# Substitutions in a minibinder against a PTS EIIA type-2 domain-containing protein

The target is a PTS EIIA type-2 domain-containing protein, and the sequence used here may be a single domain of it.

Target sequence: MENSVVIITVNFITFNSVHLKKFIFDGVVFGTLNDFSQKNKIGFFPYYYLSYAEEPDYKEYFITVLLIINEEKDILDKISFQTLCDELKNYLKVLLTSKKINVGIVNSLFVKHELSNY

The site is a surface of β-strands and adjoining loops that mixes aliphatic, aromatic and polar side chains. An 88-residue minibinder meets it mainly through helices 3 and 4.

Starting binder: SRSERLMEEMLRRLREIEDVEDMYEFAQEELRKLAEYLTMDEAFELLKEIIKVLLDKIPNTEESYDELADNINKMSQIIMRFFVRKNQ

Here is the predicted structure of the unmutated complex.
């Protein structure tokens, strides 16, 4: 059993929109995480954060999901966190489209790291 | 390459810093300085390595993870501002 952290950041821009508050994303974020947990039969402790930056012509949002995972390394190595990252990005995009929000660039990245035992 | 050496040296210096707040300040400042020598892909790869160094240093607490996430977003914004504005 190893303690690992997975961090996923999704960032996007919006045009001509009101400021979007964190709670708007709750259903997509936790729904995506729960579905991934069930599909891969893996448990984790999740945190998620929203940051916001106002630019002259658009608003920029950064959603960071941090997962703390205690699992066997060979099990973790078989799980595609790139898939989780892609799913989160896609469902966030669907959410924003369904609310008729004009969305520009949508990017994502992920990090998987085994914690040191200190 | 020059970019690989710059990133490796920055990460080495980062590991030597004892205070986590100083680590965050150093990482943000170095990203601003190094951005002109890196591609966008290299800058985000460096960010991933910075995150790994920080994860080995911070305690396993909600407060430390809140701070990490905030700083990841700040560093991502530094990268995006440099490369997106460069293309405007």
């Amino acid at each position: 059993m190893e303690n690992s952290v997975v961090i996923i950041t999704v960032n996007f821009i919006t045009f001509n929109s009101v400021h979007l508050k964190k709670f708007i994303f709750d259903g997509v974020v936790f729904g995506t995480l729960n579905d991934f947990s069930q599909k891969n039969k893996i448990g984790f402790f999740p945190y998620y954060y929203l940051s916001y930056a106002e630019e002259p012509d658009y608003k920029e949002y950064f959603i960071t999901v941090l997962l703390i995972i205690n699992e066997e390394k060979d099990i973790l190595d078989k799980i595609s966190f790139q898939t989780l990252c892609d799913e989160l990005k896609n469902y966030l995009k669907v959410l924003l489209t369904s609310k008729k929000i004009n969305v520009g660039i949508v990017n994502s990245l992920f990090v998987k790291h085994e914690l040191s035992n200190y | 390459s020059r970019s690989e050496r710059l990133m490796e040296e920055m990460l080495r210096r980062l590991r030597e810093i004892e205070d986590v707040e100083d680590m965050y300040e150093f990482a943000q400042e170095e990203l601003r300085k190094l951005a002109e020598y890196l591609t966008m892909d290299e800058a985000f790869e460096l960010l991933k390595e910075i995150i790994k160094v920080l994860l080995d240093k911070i305690p396993n607490t909600e407060e430390s993870y809140d701070e990490l996430a905030d700083n990841i977003n700040k560093m991502s914004q530094i990268i995006m501002r440099f490369f997106v504005r460069k293309n405007q």

All structures are computed, and each effect on binding is a judgment drawn from the modelled interface rather than a measurement. Each candidate is built on and compared with the parent sequence, the best design up to that point.

## 1. L55Y, A69Q, I72E

On helix 3, L55 rests against target V5, I7 and H113. On helix 4, A69 contacts target Y49 and T64, and I72 meets target I7. Computationally, the binder carrying L55Y, A69Q and I72E binds far less favorably than the parent sequence and is dropped. No reliable pose emerges, possibly because bulkier or charged groups suit this largely hydrophobic patch poorly.

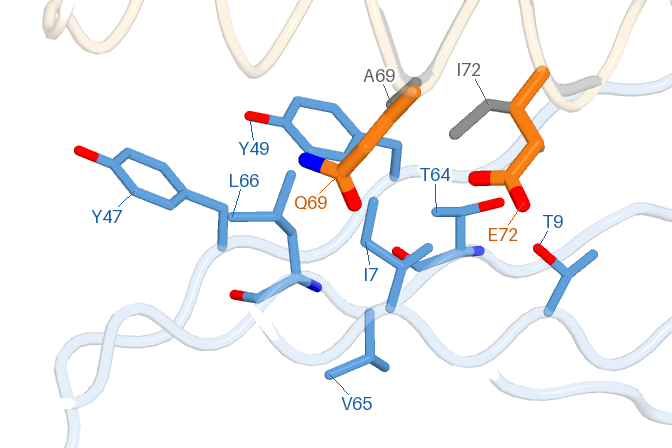
I72E and A69Q overlaid on the parent pose near target I7, Y49 and T64, with old side chains gray, new ones orange and target residues blue. Throughout, dashed lines are the polar contacts of just the one model drawn; some don't hold up in repeat predictions, and the text doesn't count them.

## 2. L55N, I72A, Q77Y, V84P

L55 and I72 share target I7, Q77 leans on target F62, and V84 grazes target Y58. The predicted binding outlook is strongly negative, so the parent sequence stays. The binder has no dependable placement. Lost hydrophobic surface and a proline in helix 4 are both plausible causes.

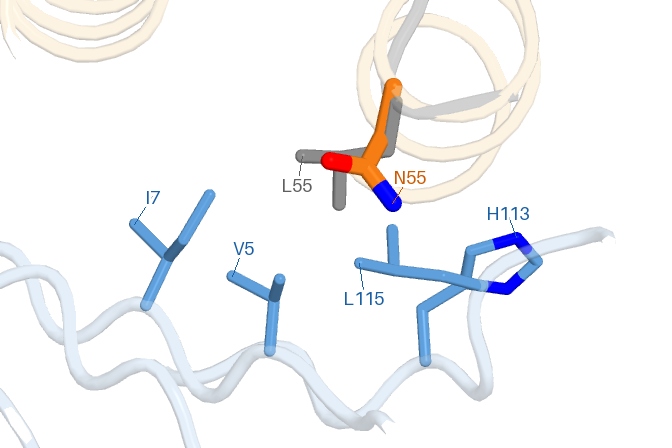
L55N overlaid on the parent pose beside target V5, I7 and H113.

## 3. I72V

I72, which contacts target I7, is shortened by one carbon. Swap in I72V and the binder is predicted to bind more strongly, making it the parent sequence. V72 now meets target T64, while binder L68 takes up target I7 and binder V84 reaches target I105. A smaller, still hydrophobic side chain may let helix 4 settle more closely.

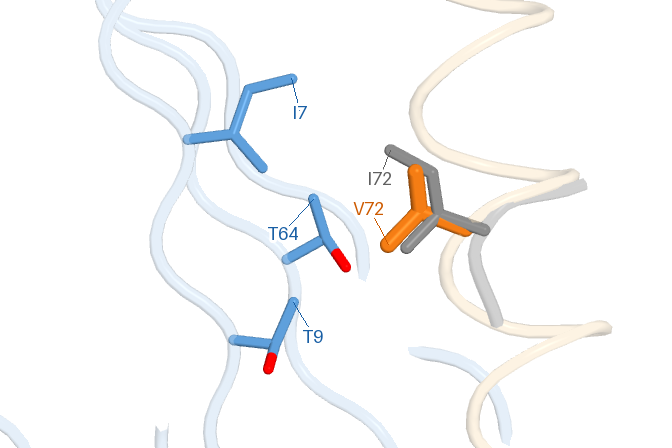
I72V among target I7, T9 and T64.

## 4. E62A, A69P, N73H, R81T

Loop residue E62 touches target Y47, and A69 sits against target Y49 and T64. N73 hydrogen-bonds to target S51, T64 and the F62 backbone, while R81 forms salt bridges with target E55 and E60. Computationally, this candidate compares very unfavorably with the parent sequence and is discarded. Its pose is unresolved. Proline may distort helix 4 just as its polar anchors are replaced.

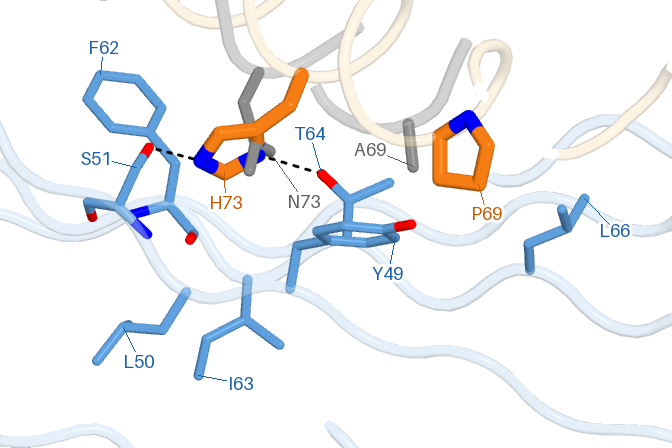
N73H and A69P near target Y49, S51, F62 and T64.

## 5. K48A, E62K, S76Q

K48 on helix 3 lies across target L109 and V111, E62 touches target Y47, and S76 on helix 4 meets target F62. The computed binding outlook is likely positive, and all three substitutions carry forward. A48 only brushes its old partners, K62 moves to target F45, and Q76 hydrogen-bonds to target T9 and N11. Binder Y65 also gains a hydrogen bond to target N70. Glutamine's reach may help, though its contribution is not isolated.

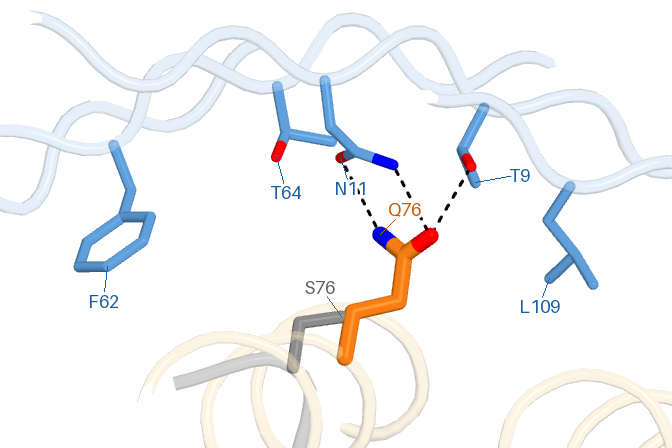
S76Q with target T9, N11 and F62.

## 6. D56H, Y65W, A69F

D56 on helix 3 hydrogen-bonds to target H113 and S116. On helix 4, Y65 contacts target F45, I68 and N70, and A69 fits against target Y47 and L66. Swap in these substitutions and the modelled binder ends up much weaker, so none is kept. No credible pose is found, perhaps because the larger rings crowd the strands or the aspartate is missed.

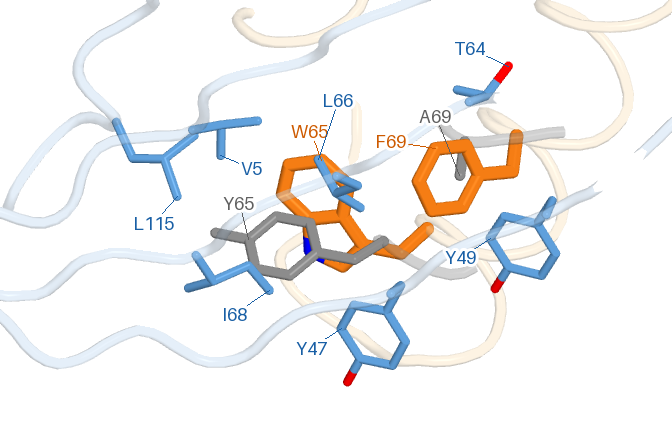
Y65W and A69F near target Y47, Y49, L66 and I68.

## 7. K62L

In the loop before helix 4, K62 rests on target F45. Computationally, the binder carrying K62L binds far less favorably, and lysine stays. L62 contacts target Y47, while binder Y65 loses target F45 and its hydrogen bond to target N70. The loop may prefer a charged residue, but these modest contact changes do not explain so large a drop.

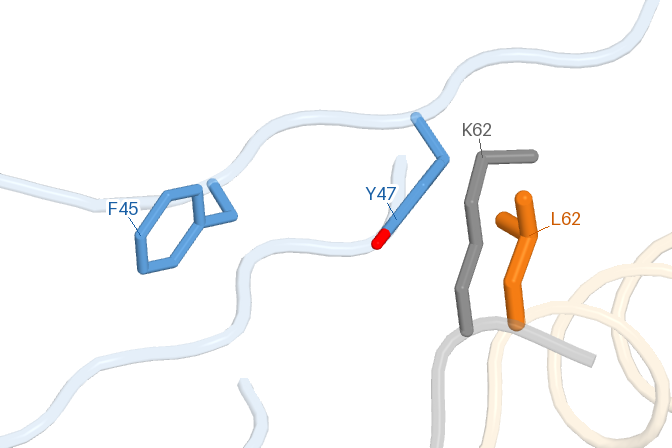
K62L beside target F45 and Y47.

## 8. L55M, L68I, A69F

L55 and L68 both touch target I7, and A69 lies against target Y47 and L66. The predicted binding outlook is strongly negative, leaving the parent sequence unchanged. The binder cannot be placed reliably. Every candidate replacing A69 has fared this way, which suggests little room there, although other substitutions always accompany it.

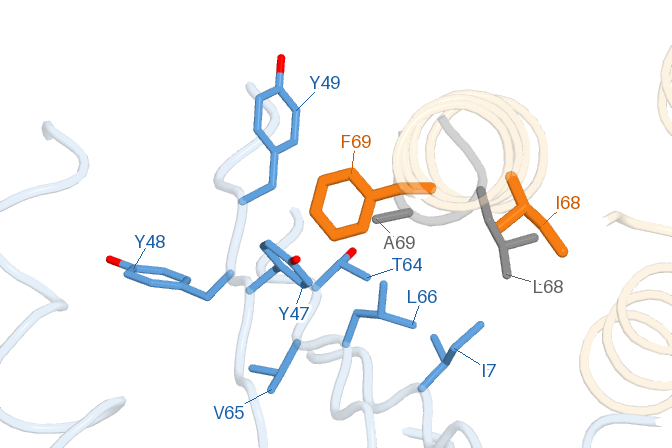
A69F and L68I near target I7, Y47, Y49 and L66.

## 9. K52E

K52 on helix 3 runs along target V111 and H113. Swap in K52E and the binder is expected to bind much like the parent sequence, which is retained. E52 keeps both contacts, suggesting that the side chain's carbon stem matters more here than its charge.

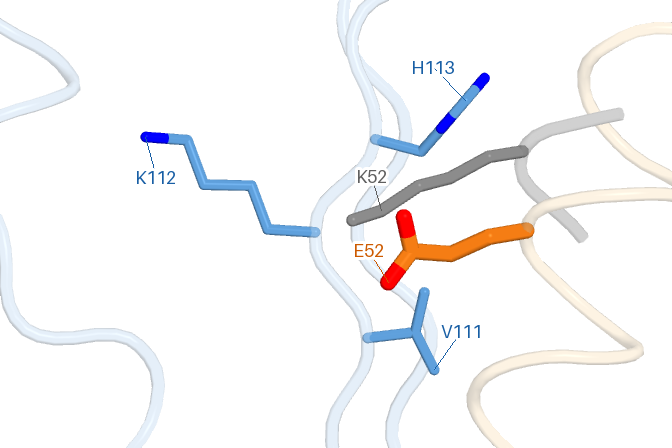
K52E alongside target V111, K112 and H113.

## 10. N60H, Q76K, R81Y, V84F

Loop residue N60 skims target N70, and Q76 hydrogen-bonds to target T9 and N11. R81 leans on target F62, while V84 lightly touches target I13, E60 and I105. Computationally, this candidate binds less favorably and is set aside.

The pose shifts, with H60 reaching target L115, N117 and Y118. K76 keeps glutamine's partners and F84 contacts target I105, but Y81 has no lasting contact. The additions apparently do not make up for the rearrangement.

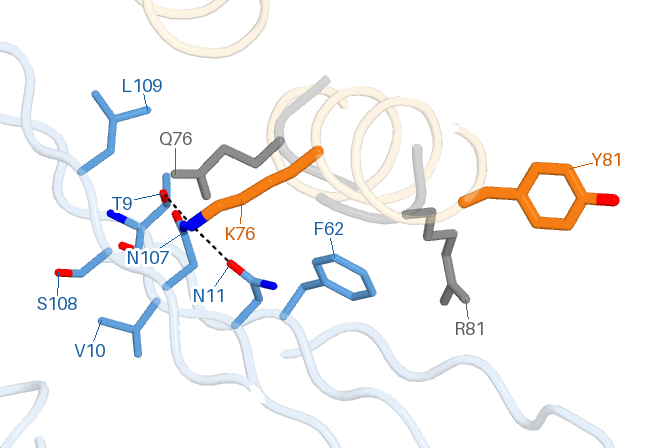
Q76K and R81Y with target T9, N11 and F62.

## 11. D70E, Q76N, Q77R

Along helix 4, D70 hydrogen-bonds to target Y49, Q76 bonds to target T9 and N11, and Q77 grazes target S51 and F62. The computed binding outlook is likely negative, so the parent sequence stands. E70 disengages, N76 trades target T9 for target T64, and R77 only brushes target F62. Side-chain length may matter at 70 and 76, since both keep their functional groups.

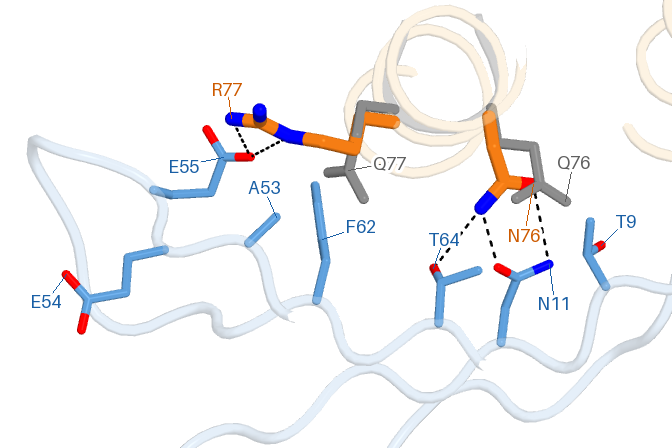
Q76N and Q77R near target T9, N11, F62 and T64.

## 12. L55F, D56G, N73Y

L55 covers target V5, I7 and H113, D56 bonds to target H113 and S116, and N73 touches target Y49. Swap in all three and predicted binding ends up far weaker, so the candidate is dropped. It has no settled pose. Glycine removes the aspartate's hydrogen-bonding group, and the new rings may be too bulky.

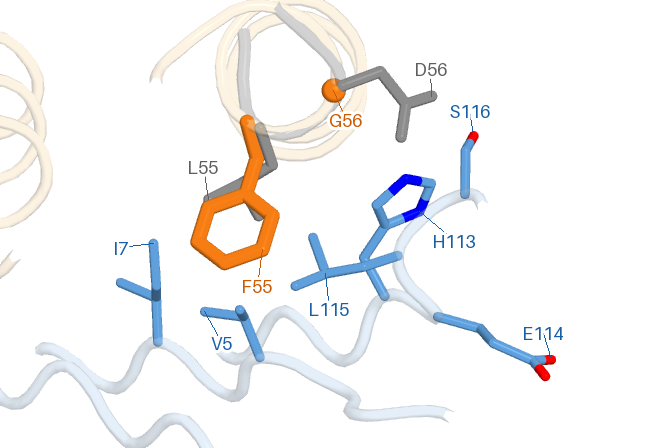
L55F and D56G overlaid on the parent pose near target V5, I7, H113 and S116.

## 13. Q77W

Q77 makes only glancing contact with target S51 and F62. Computationally, the binder carrying Q77W binds comparably to the parent sequence and is not adopted. W77 lies against target S51, Y52 and F62, so extra packing alone seems to bring little here.

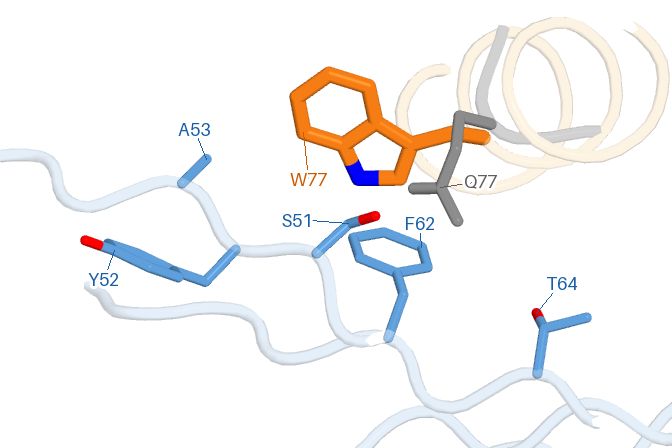
Q77W beside target S51, Y52 and F62.

## 14. F44I

F44 on helix 3 sits on target L109. The predicted binding outlook for F44I is likely neutral, and the parent sequence stays. I44 contacts target N107 instead, which suggests the aromatic ring is dispensable.

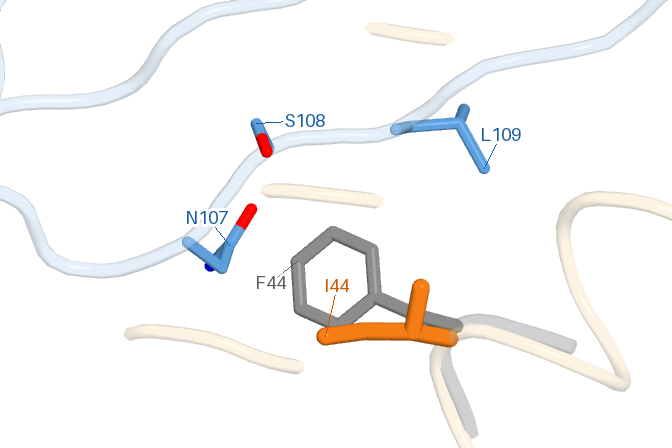
F44I next to target N107, S108 and L109.

## 15. A48T, I51M, L68M, M80A

On helix 3, A48 skims target L109 and V111, and I51 rests on target V111. On helix 4, L68 meets target I7, and M80 contacts target N11 and F62. Swap in this set and the modelled binder ends up much weaker, so it is discarded. No trustworthy pose results. Reshaping nonpolar contacts on both helices may spoil their fit.

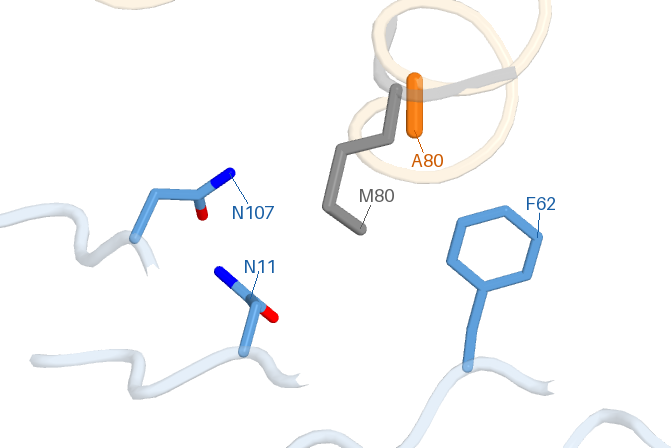
M80A overlaid on the parent pose near target N11, F62 and N107.

## 16. N73Q

N73 leans on target Y49. Computationally, the binder carrying N73Q binds about as well as the parent sequence, which is kept. Q73 adds contact with target T64 but no hydrogen bond, so a longer amide appears to offer little.

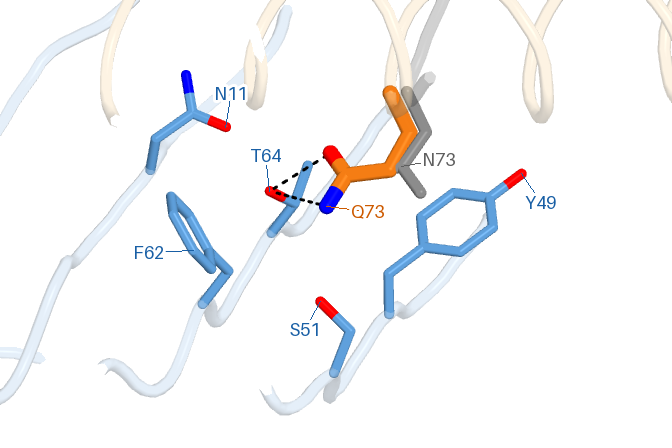
N73Q among target Y49, S51 and T64.

## 17. F44Q, E67K, N73D, Q77R

F44 contacts target L109, and E67 on helix 4 has no regular target partner. N73 touches target Y49, while Q77 grazes target S51 and F62. The computed binding outlook is likely positive, and this candidate becomes the parent sequence.

Q44 hydrogen-bonds to target N107, D73 to target Y49, S51 and T64, and R77 to target S51. K67 stays unengaged. A carboxylate accepts hydrogen bonds well, so D73 plausibly suits this hydroxyl cluster, though no single substitution can be credited.

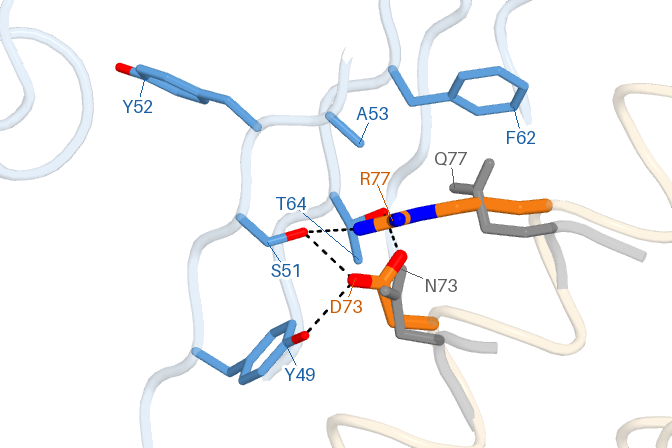
N73D and Q77R with target Y49, S51, F62 and T64.

## 18. D56L

D56 hydrogen-bonds to target H113 and S116, including the serine's backbone. Swap in D56L and the binder is predicted to be far weaker, so aspartate stays. The pose becomes uncertain. Leucine's side chain cannot form these bonds, and as the only change it points to D56 as a polar anchor.

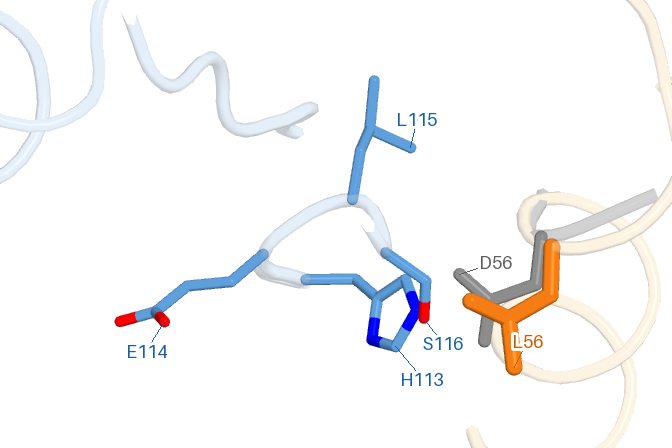
D56L overlaid on the parent pose beside target H113 and S116.

## 19. K52L, D73N, R77Q

K52 contacts target V111 and H113, D73 bonds to target Y49, S51 and T64, and R77 bonds to target S51. Computationally, this candidate binds far less favorably and is not kept.

In a shifted pose, L52 meets target V5, H113 and L115, while N73 and Q77 make none of the former hydrogen bonds. This fits a role for D73 and R77, although K52L could also drive the loss.

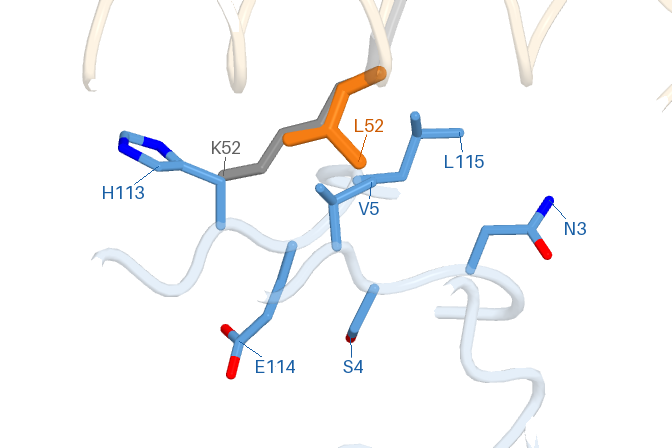
K52L near target V5, H113 and L115, with the parent binder overlaid on the candidate's pose.

## The final design and what the target favors

Candidate 17 is the best design overall, carrying F44Q, K48A, E62K, E67K, I72V, N73D, S76Q and Q77R. It is predicted to bind far better than the starting binder, with a confidently modelled interface.

Final binder: SRSERLMEEMLRRLREIEDVEDMYEFAQEELRKLAEYLTMDEAQELLAEIIKVLLDKIPNTKESYDKLADNVDKMQRIIMRFFVRKNQ

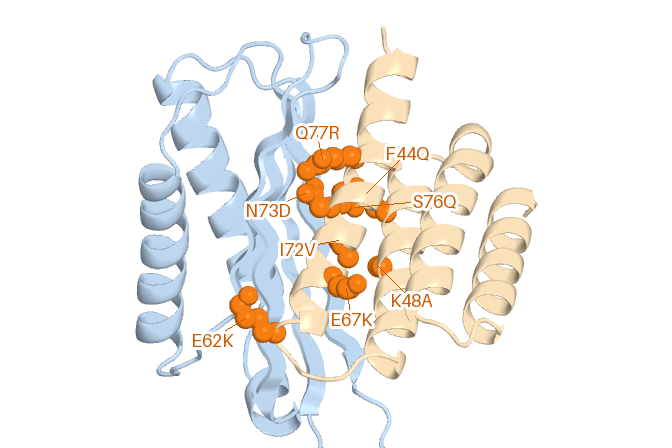
The whole final complex, with the target pale blue, the binder pale orange and side chains that differ from the start as orange spheres.

The predictions favor closely fitted hydrophobic side chains against the strands. Binder L47, I51 and L55 cover target L109, V111, V5 and I7, while binder Y65 and a small A69 lie along target Y47, Y49, L66 and I68. Valine is preferred to isoleucine at binder position 72, and binder M80 and V84 extend the packing to target I13 and I105.

They also favor well-placed polar groups, most clearly binder D56 facing target H113 and S116. With support only from combined substitutions, binder D73 and R77 suit the hydroxyl cluster around target S51, binder Q76 suits target N11, and binder Q44 suits target N107. Binder R81 and R85 pair with target E55 and E60.

Binder positions 44, 52, 73 and 77 each tolerate the single substitution tried there. The predictions argue against leucine at 56 or 62 and, less directly, against proline in helix 4, larger residues at 69, and replacing L55.